Mutations in a minibinder designed against dihydrofolate reductase

The target is dihydrofolate reductase from Pseudomonadota, the enzyme that reduces dihydrofolate to tetrahydrofolate. The site spans loops and helical segments and mixes hydrophobic, polar and positively charged side chains. All structures and binding effects described here are computed, and none has been measured.

Target sequence: MPEILLSAMVAVSDNQVIGKDNSLPWRLSNDLKWFKKTTMGKPVIMGRKTYQSLPGLLPGRPHIVITRDRHFTAKGAVVVNSLEDALIAGESAARQIDANEMVIIGGAEIYHLALSKLDRVYLTRVHATIEGDTFFPELDPSQWVELSCDFYNKSDKDMFDHSFVLLERKRT

Starting binder, 70 residues: MKGLTEDELIEFLSDELEAFIRSQKVKSEIIFLNYVDMYSINPDMSDEQYEKFEKEMKKRGKKYLKEQNQ

Predicted complex (target, then binder):
Amino acid sequence: MPEILLSAMVAVSDNQVIGKDNSLPWRLSNDLKWFKKTTMGKPVIMGRKTYQSLPGLLPGRPHIVITRDRHFTAKGAVVVNSLEDALIAGESAARQIDANEMVIIGGAEIYHLALSKLDRVYLTRVHATIEGDTFFPELDPSQWVELSCDFYNKSDKDMFDHSFVLLERKRT
Amino acid sequence: MKGLTEDELIEFLSDELEAFIRSQKVKSEIIFLNYVDMYSINPDMSDEQYEKFEKEMKKRGKKYLKEQNQ
Repeated sequence: MPEILLSAMVAVSDNQVIGKDNSLPWRLSNDLKWFKKTTMGKPVIMGRKTYQSLPGLLPGRPHIVITRDRHFTAKGAVVVNSLEDALIAGESAARQIDANEMVIIGGAEIYHLALSKLDRVYLTRVHATIEGDTFFPELDPSQWVELSCDFYNKSDKDMFDHSFVLLERKRT
Repeated sequence: MKGLTEDELIEFLSDELEAFIRSQKVKSEIIFLNYVDMYSINPDMSDEQYEKFEKEMKKRGKKYLKEQNQ
């Protein structure tokens, strides 16, 4: 059976910020379009707070929510209590929709738990120093290869210059 | 919801998103506009539908943010 890749998708400022007060501390309309394009047709894995921050379900992307709250239910999502169970559910969902990848979309606790297992990172570099309370772990550049990098200027709907970067874990 | 005119659809979607934004107790224009973007990108809106939706939500946003920051 083909291997299902595990990816993370995240936008990170120059000072490693990914959030403030459970929200994105920037507007980047171009990043949201990149998010949709990159995740479409793939299972998405997230923590409860990230799920609750979505204004609606993400069509075409099976939802898997990780929480320790055994009473939590989530309409339109599979709820699990561990990363390992999320990976099992994600692989099953990926095979059902003929996808070869599943994507972690946040939050910080889930990124940290999954870091050692990630095959790829879809990284948006937000070219600014931003005040925030939530951070993405630094990636060791000796362990990761940059496959692509596309730069975009700020605009009326994109507060900052930004780059879309695809990183792949080096084989040992 | 099927059979709505475009204006009726825009009003319905705007009402839904505004209710969600209120539930999140949003007080920042940046966060408000992020929700507008997130909500519009996942439904398959045409560029013209998005422009109408964004214009409506910006109008609602000015009123909403005044109420929240009194």

On the target, the site runs from Ser23 to Lys36 and from Gln52 to Arg61, and includes Lys157 and Met159. The binder meets it mainly with helix 2, flanked by helices 1 and 3. Each design is made from the incumbent, the best design so far, and compared with it.

Design 1. With N42E, in binder helix 2, the modelled interaction gets stronger. Asn42 rested against target Pro59, whereas Glu42 forms a salt bridge with target Arg61, lies against Lys36 and Leu58, and makes a backbone hydrogen bond to Lys36. Binder Tyr50 also gains contact with target Lys157. The longer, negatively charged side chain probably suits this basic edge of the site. N42E is carried forward.

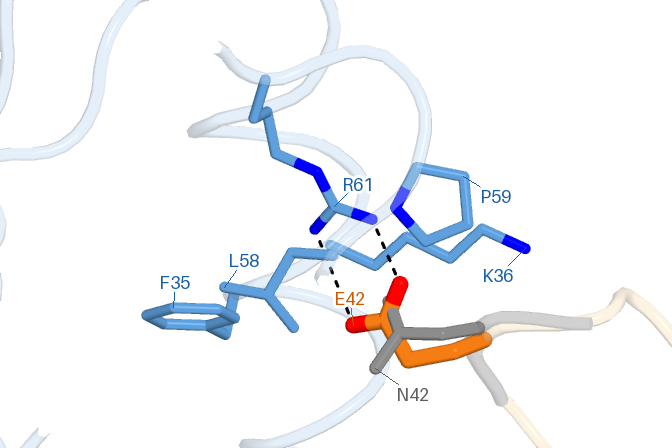
N42E is shown with target Lys36, Leu58, Pro59 and Arg61, with the old side chain in gray, the new one in orange and target residues in blue. Throughout, dashed lines are the polar contacts of just the one model drawn; some don't hold up in repeat predictions, and the text doesn't count them.

Design 2. D47E, in helix 3, is predicted to be tolerated, with essentially no change in rank. Neither Asp47 nor Glu47 makes a lasting contact with the target, so lengthening the side chain while keeping its charge probably matters little. The incumbent stays.

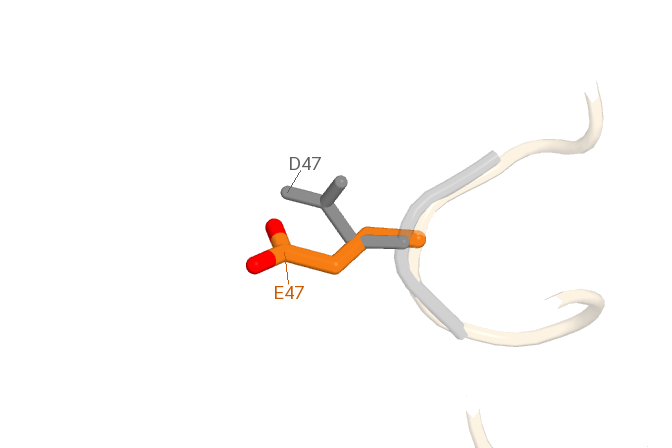
D47E is shown alone, as no target residue is close enough to be drawn.

Design 3. E54K, also in helix 3, ranks far worse. Glu54 formed salt bridges with target Arg27 and Lys157. Lys54 loses them and brings its own positive charge near Lys157, while binder Tyr50 loses contact with that residue. Exchanging attraction for repulsion is the likely cause, and Glu54 is retained.

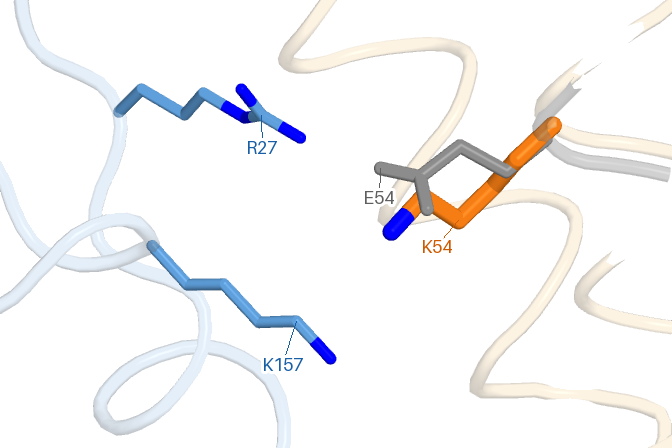
E54K is shown with target Arg27 and Lys157.

Design 4. Q24E in helix 1 and L33E in helix 2 together give what is expected to be a weaker binder. Gln24 grazed target Gln52 and Ser53, and Glu24 grazes only Gln52. Glu33 lies along target Arg27, as Leu33 did, and adds a salt bridge to it, while binder Asn34 gains contact with the same arginine. These gains do not explain the result. Crowding another acid near binder Asp37 and Glu54 may be costly, but the effects of the two mutations cannot be separated. Neither is kept.

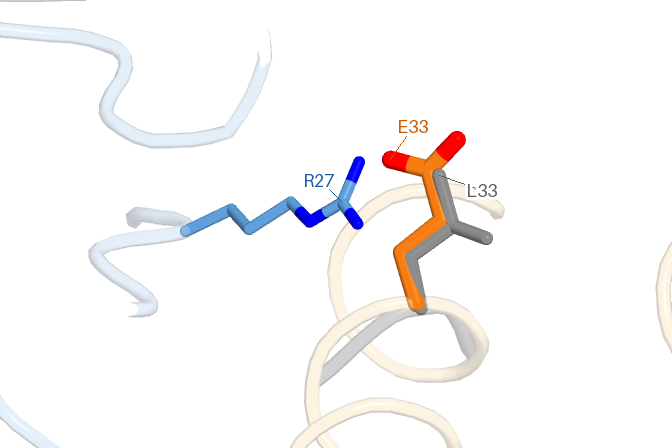
L33E is shown with target Arg27.

Design 5. L17Y, in helix 1, is predicted to be damaging. Leu17 lightly brushed target Pro55, but Tyr17 holds no stable target contact, and binder Phe20 loses its contact with target Ser53. The bulkier ring may disturb how helix 1 sits against the site. Leu17 stays.

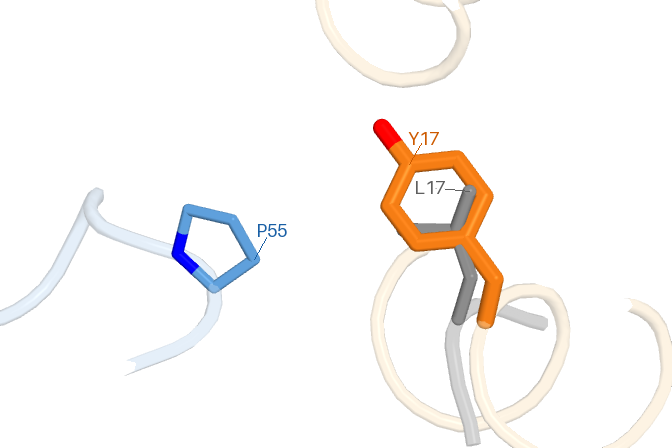
L17Y is shown with target Pro55.

Design 6. Y39F, in helix 2, leaves the modelled interaction about the same. Both Tyr39 and Phe39 lie against target Pro55. Aromatic rings pair well with proline, and the hydroxyl appears to add little. The incumbent keeps Tyr39.

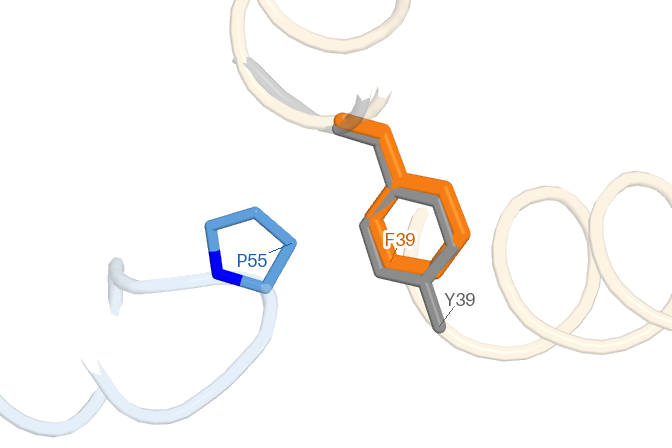
Y39F is shown with target Pro55.

Design 7. I31T, in helix 2, is predicted to be advantageous. Ile31 pressed against target Ser23, whereas Thr31 only skims Ser23 and Leu24. The lighter contact offers no clear explanation, although a smaller, polar side chain may be easier to accommodate beside a serine. I31T joins N42E in the incumbent.

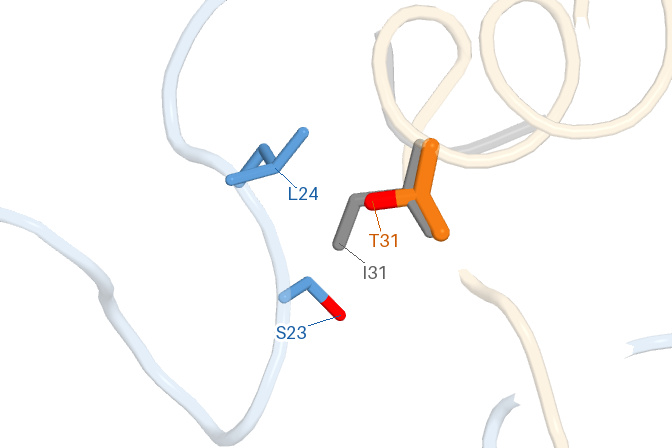
I31T is shown with target Ser23 and Leu24.

Design 8. After D37A, in helix 2, the modelled interaction gets much weaker. Asp37 formed a salt bridge with target Arg27, and Ala37 offers only glancing contact with Ser29 and Leu32. Binder Tyr50 also loses a hydrogen bond to target Lys157. Since alanine adds neither bulk nor an opposing charge, the missing carboxylate is the probable cause. Asp37 is retained.

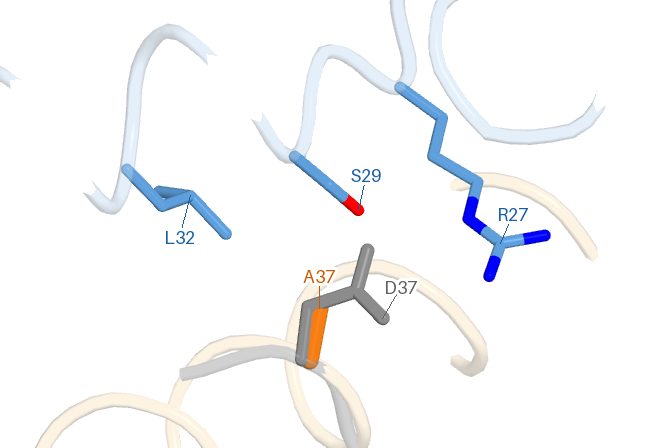
D37A is shown with target Arg27, Ser29 and Leu32.

Design 9. I41D, in helix 2, ranks worse. Ile41 nestled against target Leu32, Lys33 and Lys36 and made a backbone hydrogen bond to Lys36. Asp41 still touches Lys36 and gains a salt bridge with Arg61, but gives up the rest, and binder Glu42 no longer lies against Lys36. A charge pair apparently cannot replace hydrophobic contact with the leucine and the lysine stems. The mutation is dropped.

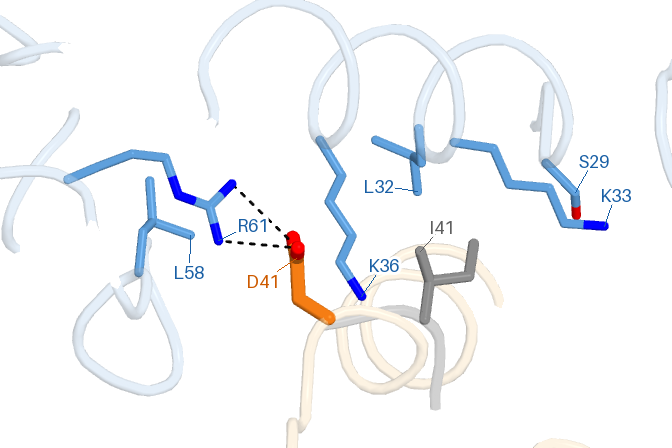
I41D is shown with target Leu32, Lys33, Lys36 and Arg61.

Design 10. D37H is expected to give a much weaker binder. Histidine lacks the negative charge that paired Asp37 with target Arg27, and the bound arrangement becomes too uncertain to assign new contacts. As with alanine, loss of the salt bridge is a plausible reason. The incumbent is unchanged.

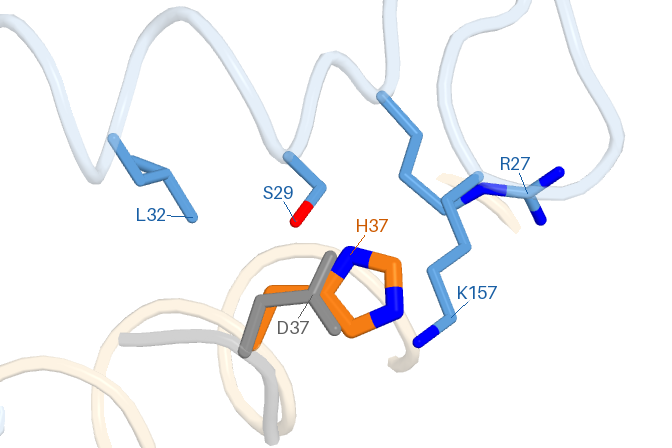
D37H is shown with target Arg27, Ser29, Leu32 and Lys157.

Design 11. The combination of Q24H and E42M is predicted to be damaging. His24 replaces the light contacts of Gln24 with a hydrogen bond to the backbone of target Gln52. Met42 lies against target Pro55, Gly56 and Leu58, giving up the Arg61 salt bridge and the Lys36 contacts of Glu42. Binder Asp37 gains contacts with target Ser29 and Leu32, and binder Met38 with Leu54. Meanwhile, binder Ile41 loses target Lys33, and Tyr50 loses its hydrogen bond to Lys157. The lost charge pair may outweigh the gains, though neither mutation is tested alone. Both are discarded.

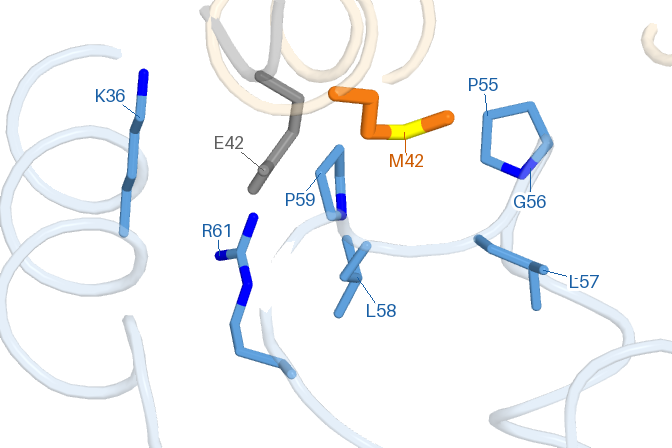
E42M is shown with target Lys36, Pro55, Gly56, Leu58 and Arg61.

Design 12. With D37K in helix 2 and Y50I in helix 3, the design ranks far worse. Lys37 puts a positive charge where Asp37 paired with target Arg27, and Ile50 lacks the hydroxyl of Tyr50, which hydrogen bonded to target Lys157. No reliable bound arrangement emerges. The result fits the other replacements of Asp37, but the share due to Y50I is unknown. Neither mutation is kept.

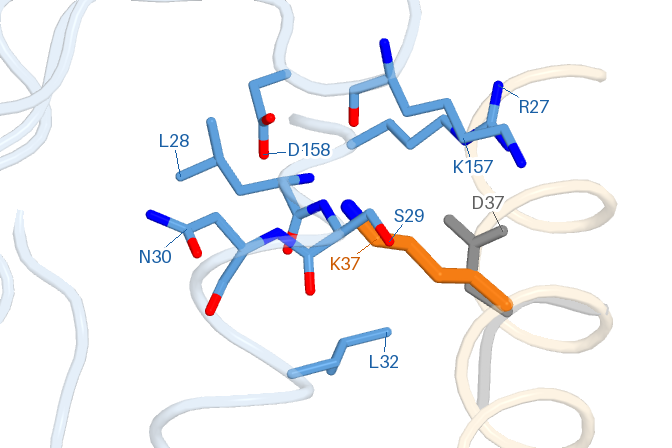
D37K, laid onto the earlier design's pose, is shown with target Arg27, Ser29, Leu32 and Lys157.

Design 13. M38F in helix 2 and D44G in the following loop are together predicted to be advantageous. Met38 contacted target Leu32 and Pro55, whereas Phe38 sits against Leu54, Pro55 and Leu58. Gly44 gives up the salt bridge from Asp44 to target Lys36 and only grazes that residue. Binder Ile30 gains contact with target Pro25, and Thr31 settles against Ser23. Binder Tyr50 shifts its hydrogen bond from target Lys157 to Ser29, and Phe20 loses contact with Ser53. The ring plausibly fits the hydrophobic patch well, and glycine may ease the turn, but the gain belongs to the pair. Both are carried forward.

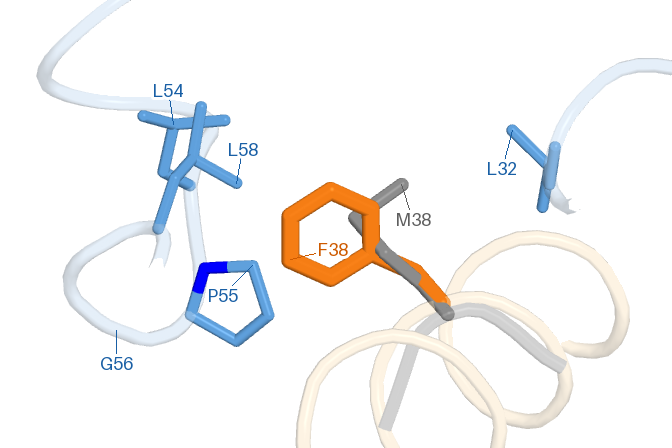
M38F is shown with target Leu32, Leu54, Pro55 and Leu58.

Design 14. F38S makes the modelled interaction weaker. Ser38 loses the contacts of Phe38 with target Leu54, Pro55 and Leu58, and just reaches Leu32. Binder Thr31 no longer rests against target Ser23, and Tyr50 loses its hydrogen bond to Ser29. This suggests that the patch needs a large nonpolar side chain, without showing that phenylalanine alone outperforms methionine. Phe38 stays.

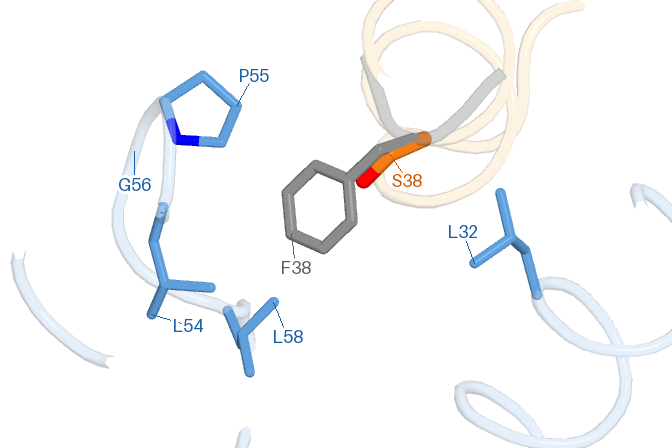
F38S is shown with target Leu32, Leu54, Pro55 and Leu58.

Design 15. Y39F, now tested alongside Phe38, ranks about level with the incumbent. Phe39 preserves the contact of Tyr39 with target Pro55, again suggesting that the hydroxyl is dispensable. Tyr39 is retained.

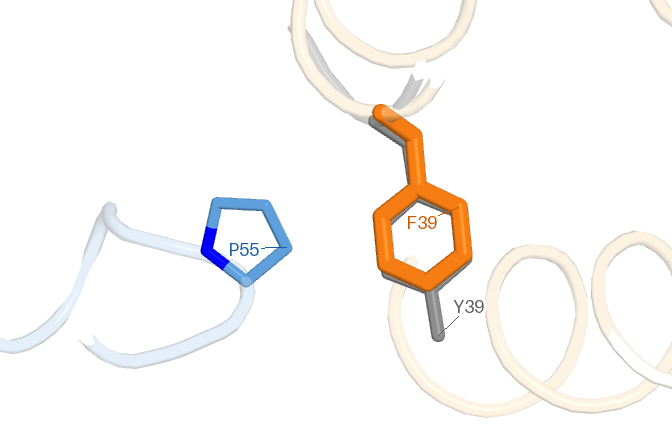
Y39F is shown with target Pro55.

The best design overall is design 13, which carries I31T, M38F, N42E and D44G. It ranks far better than the starting binder, and its interface is predicted with confidence.

Final binder: MKGLTEDELIEFLSDELEAFIRSQKVKSEITFLNYVDFYSIEPGMSDEQYEKFEKEMKKRGKKYLKEQNQ

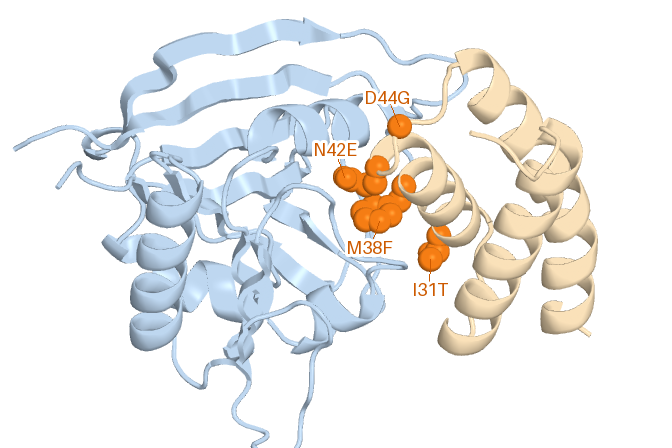
The final complex is shown with the target in pale blue, the binder in pale orange and the side chains that differ from the start as orange spheres.

The predictions favor a binder that pairs acids with the target's basic residues and covers the hydrophobic surface between them. Binder Asp37 and Glu54 appear most critical, meeting target Arg27 and, for Glu54, Lys157. Glutamate is also favored at binder position 42, facing target Arg61.

For the hydrophobic surface, the predictions favor a large nonpolar residue at binder position 38, against target Leu54, Pro55 and Leu58, and isoleucine at 41, against Leu32. Either tyrosine or phenylalanine serves at 39, and the smaller threonine is preferred to isoleucine at 31. Binder Phe20, Ile30 and Asn34 also contact the target in the final model but are untested.

The changes to avoid are removing or reversing the charge at binder position 37, reversing it at 54, and placing a short polar residue at 38 or 41 or a tyrosine at 17. Extra salt bridges are not automatically favored, since the designs that add them at 33 and 41 both rank worse.